Target, a Rieske-like [2Fe-2S] domain-containing protein from Ferrimonas balearica: MPWIPLPPADLPSLPNHLQLSQTFPDLLLYQDPYSHRLYAMHNRNPLNLAEALMDGVVVHLGEHPVLAIADAHFALATGDCLELPAMALPVVPTRRWQQQMEIYLPSH

Starting binder, a nanobody (VHH): DVQLQASGGGSVQAGGSLRLSCVASQNLSNFPSTGWYRQVPGSQRERVALIYGDLIGYAGSVEGRFTISRDNAKNSIYLQMNNLKPEDSAVYYCRAAEYDEYWGQGTQVTVSS

The predicted pose of the binder on its target:
Amino acid sequence: MPWIPLPPADLPSLPNHLQLSQTFPDLLLYQDPYSHRLYAMHNRNPLNLAEALMDGVVVHLGEHPVLAIADAHFALATGDCLELPAMALPVVPTRRWQQQMEIYLPSH
Amino acid sequence: DVQLQASGGGSVQAGGSLRLSCVASQNLSNFPSTGWYRQVPGSQRERVALIYGDLIGYAGSVEGRFTISRDNAKNSIYLQMNNLKPEDSAVYYCRAAEYDEYWGQGTQVTVSS
């Protein structure tokens, strides 16, 4: 089953930054302090730069969070890069199921 | 689940204009990302324009010539294409996305010299 419960200890608390999951290697997490929606992605910088995704700052454009890094802006909902159409964050779907946060990680 | 219906394609001479429309079967305000992509046979689909929240982005090859817009009251996304060039010839697809992405069926744009 590809939907996996996220342990409560892994829930991120930083309001403007991604946090590395303690349980799942290479998983970055952000919980929107306004909507409480959980966002997840693999820790792979699509810009092929040495700069880590964790160095980026999450900002809100209206109700929608974006990751600002290296003069690029990535939509957290879809991974789309606003400046470079060929680039995208490797987003991981999330859901709330029976009051538990879950992430979609295929059996790999 | 949303259905997208793209229209407005056609044949024009270089320098002409076309306006593409994409009508969604449900409320577009549920989709933070909407955009237009294009594809020529044998190539990968490329993004032409994107709306995400209040931000709009264009491919460099169309910036200044194309304008994307969204009308939530009509559940529609538009692409105004001015000063068309032969290299703009492609099938144009609209996209709406949140986690899952949904695509229109495409509309052909053909620009002759």

The site on the target combines strand residues, including R37, Y39, L61, H64, V66, A75 and T94, with loop residues, including A77, T78 and the stretch from D80 to P85. Numbering is sequential along each chain, with no antibody scheme applied. Every structure and every change in binding described here comes from computation, not from experiment.

What happens when the binder's CDR2 takes L to K at position 50 and L to R at position 55?

Prediction: This mutant scores below the starting design. Both leucines lie against the target's L82, and L55 also meets its L61. The mutant has no reliable pose, but positive charges plausibly suit this greasy patch poorly.

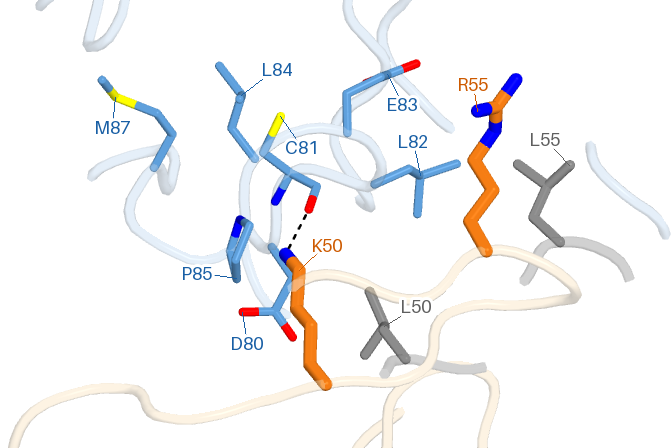
L to K at 50 and L to R at 55 near target D80, L82 and P85, with old side chains gray, new ones orange and target residues blue. Throughout, dashed lines are the polar contacts of just the one model drawn; the description keeps to bonds found in a majority of the models.

How does R to G at position 95, in CDR3, affect binding?

Prediction: Predicted affinity falls. The binder's R95 forms a salt bridge with the target's D80, and glycine has no side chain to take over. The model cannot place the mutant with confidence.

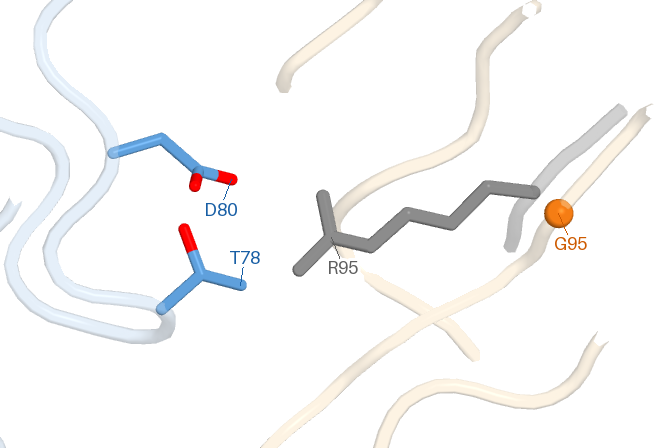
R to G at 95, beside target T78 and D80.

What follows from Y to H at position 52, in CDR2, with Y to P at position 99, in CDR3?

Prediction: The pair is computed to be unfavorable. Y52 rests against the target's H64, V66, A75 and A77 and hydrogen-bonds to its P65 backbone. Y99 contacts target R37 and P93, with hydrogen bonds to R37 and T94. The new pose is uncertain, and losing either large ring could be responsible.

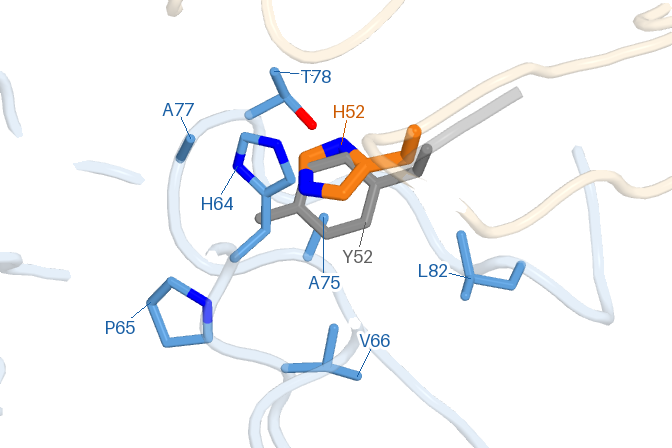
Y to H at 52, among target H64, V66, A75 and A77.

How does CDR2 respond to G to W at position 53 and D to S at position 54?

Prediction: The mutant is predicted to bind worse. G53 only grazes the target's H64, and D54 its G62, so little direct contact is at stake. Tryptophan may be too bulky here, though without a dependable pose the serine cannot be ruled out.

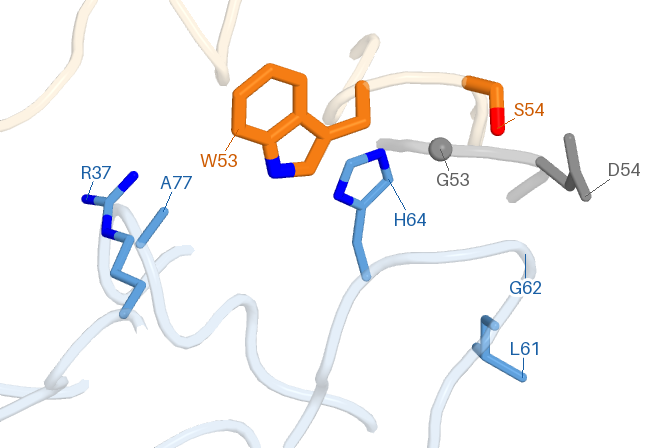
G to W at 53 and D to S at 54, near target L61, G62 and H64.

What is the effect of G to Y at position 57, in CDR2, with E to D at position 98, in CDR3?

Prediction: Predicted affinity rises, and this becomes the best design so far. Where glycine hardly reaches the target's L82, Y57 lies against it. D98 keeps the salt bridge to target R37, without glutamate's additional packing. The binder's Y52 also gains L82, while its L55 loses that contact and its S33 eases away from target T78. Better burial of L82 is a plausible cause, but the replacements are not tested apart.

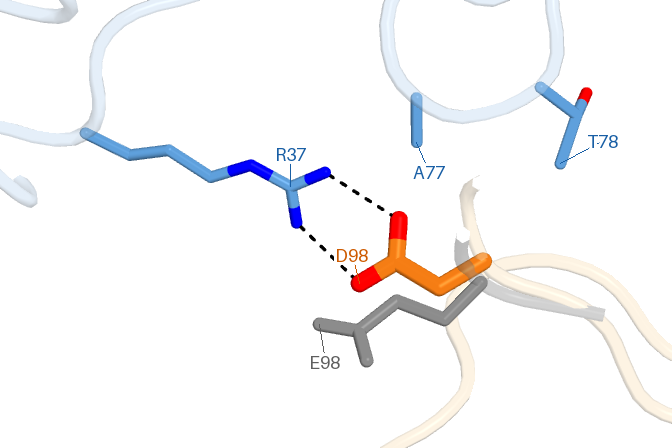
E to D at 98, with target R37, A77 and T78.

How does the binder fare with S to A at position 33, in CDR1, and Y to F at position 52?

Prediction: It scores above the best design so far, and both replacements carry forward. Like the serine at this stage, A33 only brushes the target's T78 and D80. F52 gives up the hydrogen bond to the target's P65 backbone, keeps H64, V66, A75 and L82, and adds L61. The binder's P32 loses target A77. A nonpolar ring seems to suit these largely hydrophobic neighbors, although the alanine may contribute.

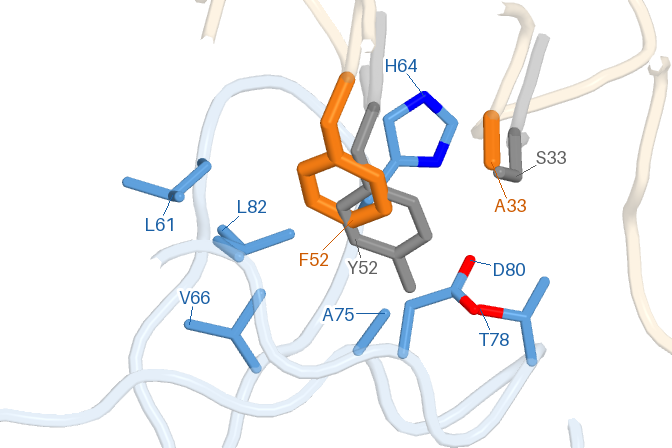
Y to F at 52 and S to A at 33, with target L61, H64, V66, D80 and L82.

What does G to V at position 53 do?

Prediction: This replacement is predicted to be advantageous and is kept. Glycine's faint contact with the target's H64 becomes real packing with valine. A compact branched side chain probably fills spare room beside the histidine ring.

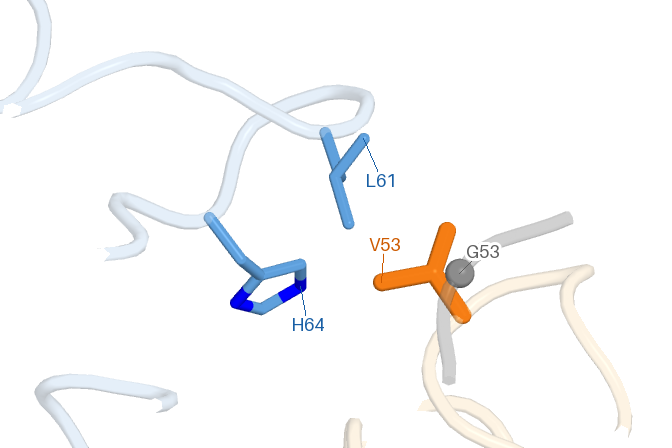
G to V at 53, next to target L61 and H64.

What comes of F to L at position 52?

Prediction: The mutant scores far below the best design so far and has no convincing pose. F52 spans the target's L61, H64, V66, A75 and L82. Leucine is also hydrophobic, so the loss suggests that the size and flat shape of a six-membered ring matter here.

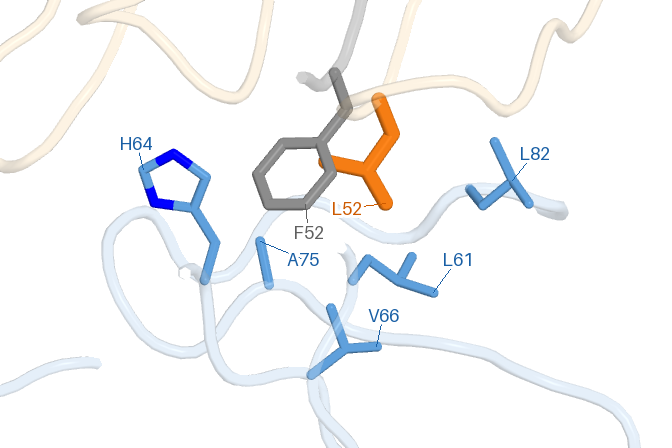
F to L at 52, among target L61, H64, V66, A75 and L82.

How do L to Q at position 50 and Y to F at position 99 work out together?

Prediction: Together they are predicted to be damaging. L50 sits against the target's L82, whereas Q50 only skims L82 and D80. In the best design so far, Y99 contacts target R37, Y39, A77 and V91 and hydrogen-bonds to T94 and the L38 backbone. Lacking a hydroxyl, F99 loses those bonds, along with V91. The binder's F52 also loses target H64. Either replacement could account for the drop.

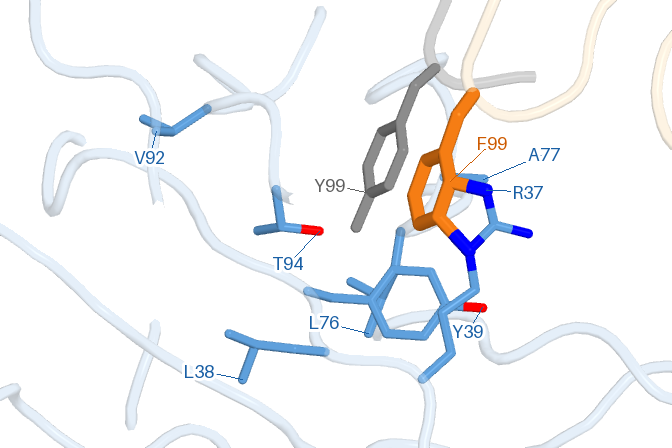
Y to F at 99, with target R37, L38, Y39, A77 and T94.

What happens with Y to I at position 57 and A to R at position 97, in CDR3?

Prediction: Predicted affinity falls sharply, and no trustworthy pose emerges. Y57 covers the target's L82, while A97 just reaches its T78. Isoleucine may cover L82 less well, or the long, charged arginine may not fit near T78.

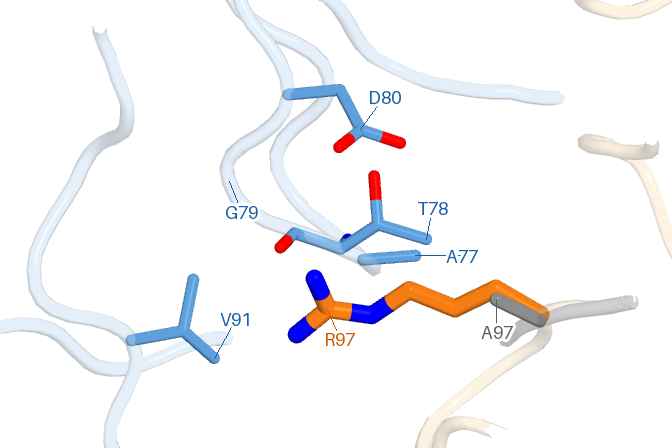
A to R at 97, overlaid on the earlier design's pose, near target A77, T78 and D80.

What is the result of R to L at position 95?

Prediction: The mutant is predicted to bind far worse, and its placement is uncertain. Leucine offers bulk but cannot replace the arginine's salt bridge to the target's D80. Since glycine also scores poorly here, charge pairing is probably what this position supplies.

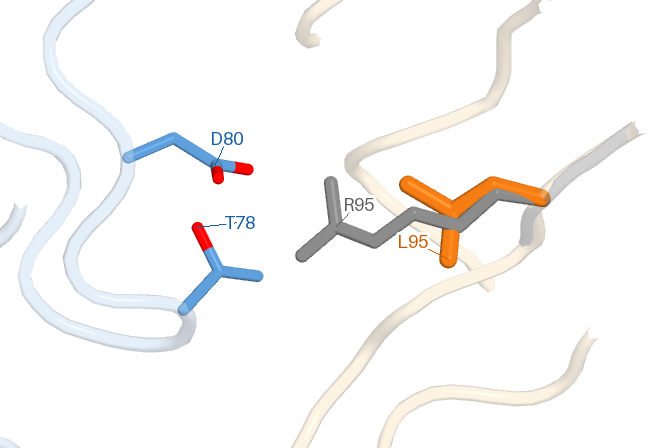
R to L at 95, overlaid on the earlier design's pose, beside target T78 and D80.

How does A to S at position 97 compare?

Prediction: It scores below the best design so far. Alanine and serine both make only glancing contact with the target's T78, so the contacts do not explain the difference.

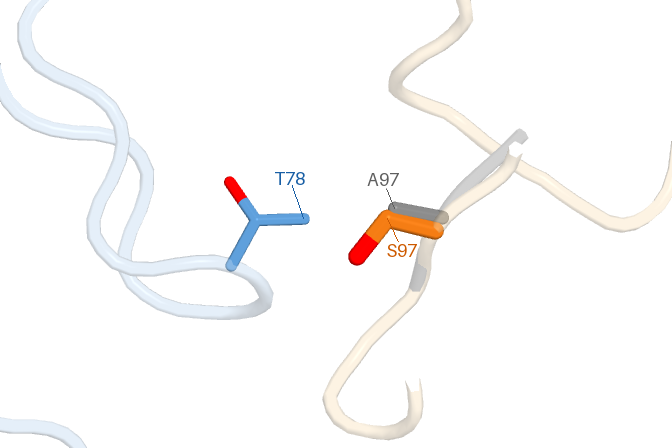
A to S at 97, beside target T78.

What follows from A to Y at position 33 with V to L at position 53?

Prediction: The combination is computed to be strongly unfavorable. Unlike alanine, Y33 presses on the target's D80 and hydrogen-bonds to it. L53 keeps valine's contact with target H64 and adds L61. Elsewhere, however, the binder's L55 loses target L61, D98 loses its salt bridge to R37, and Y99 loses its bond to the L38 backbone. One or both larger side chains may shift the binder, so that local gains cost contacts across the site.

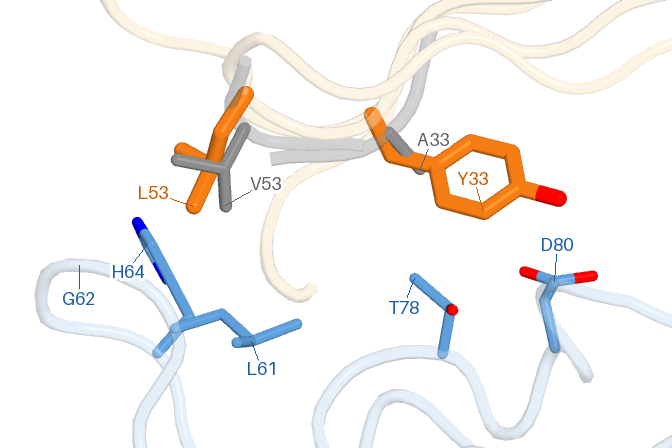
A to Y at 33 and V to L at 53, with target L61, H64, T78 and D80.

What does I to P at position 56, in CDR2, change?

Prediction: The mutant is predicted to bind better and becomes the best design so far. Neither residue keeps steady contact with the target, and the binder's L55 loses target L61, so contacts do not account for the gain. Proline restricts the backbone and might steady CDR2.

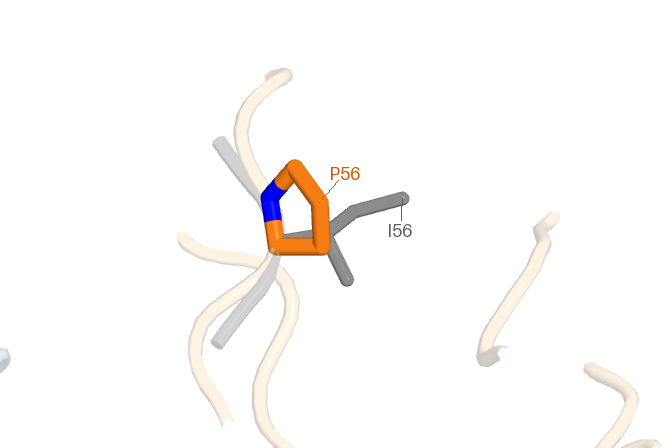
I to P at 56, with no target residue close enough to be drawn.

What is the effect of D to G at position 98?

Prediction: The replacement is predicted to be tolerated, scoring about the same, and aspartate stays. The salt bridge to the target's R37 disappears, and glycine only brushes its A77 and T78. That bridge may add little overall, or glycine's flexibility may offset its loss.

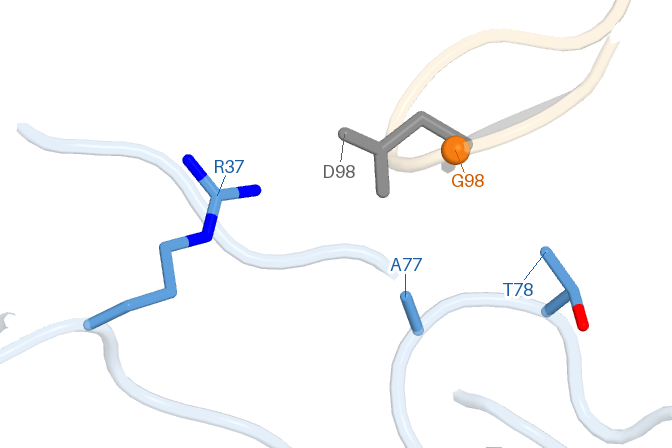
D to G at 98, near target R37, A77 and T78.

How does the binder respond to A to P at position 97?

Prediction: Predicted affinity falls steeply. Proline sits more firmly against the target's T78 than alanine does, so the contact does not explain the loss. Its ring and missing backbone NH may distort CDR3 near the binder's R95 and Y99.

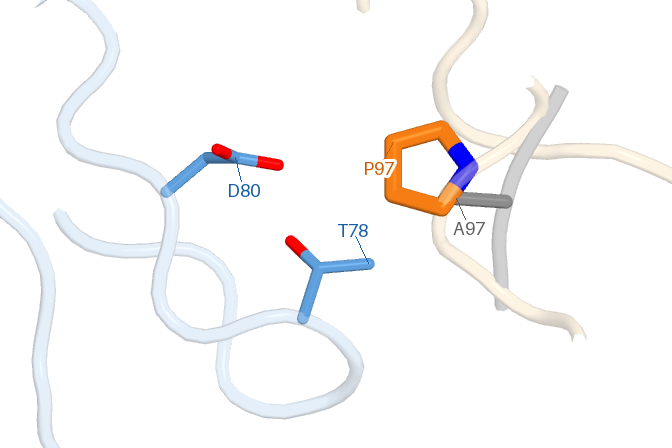
A to P at 97, with target T78 and D80.

What comes of D to W at position 98?

Prediction: This mutant is predicted to bind worse. Tryptophan trades the salt bridge with the target's R37 for contact with its H64. Because glycine drops the same bridge at no clear cost, the bulky ring is the likelier problem.

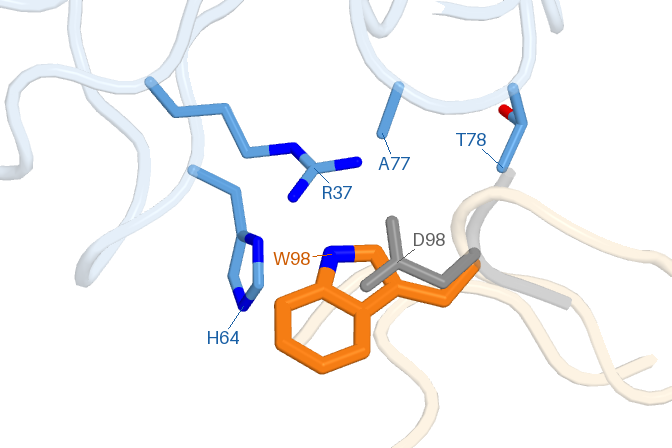
D to W at 98, with target R37, H64, A77 and T78.

The best design overall is the mutant that introduces P56, and it also carries A33, F52, V53, Y57 and D98. It scores far above the starting design, and its interface is modelled with confidence.

Final binder: DVQLQASGGGSVQAGGSLRLSCVASQNLSNFPATGWYRQVPGSQRERVALIFVDLPYYAGSVEGRFTISRDNAKNSIYLQMNNLKPEDSAVYYCRAADYDEYWGQGTQVTVSS

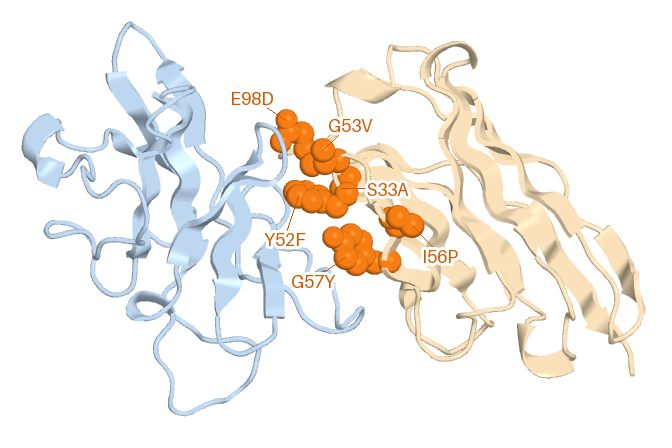
The final complex, with the target pale blue, the binder pale orange and side chains that differ from the start as orange spheres.

For this target, the predictions favor a nonpolar CDR2 surface over the target's L61, H64, V66, A75 and L82. In the binder, that means phenylalanine at 52, a compact valine at 53, tyrosine at 57 against L82, and proline at 56 away from the target. In CDR3 they favor arginine at 95 to pair with target D80, alanine at 97, and tyrosine at 99 to hydrogen-bond with target T94 and the L38 backbone. Position 98 accepts aspartate or glycine. The binder's P32 against target H64, and its framework R47 bonded to the C81 and L82 backbone, also contribute contacts but are never varied.

The predictions argue against leucine at 52, glycine or leucine at 95, serine or proline at 97, and tryptophan at 98. With less certainty, because the evidence comes from paired replacements, they also discourage charged or polar residues at 50 and 55, side chains larger than alanine at 33 or valine at 53, and giving up tyrosine at 57 or 99.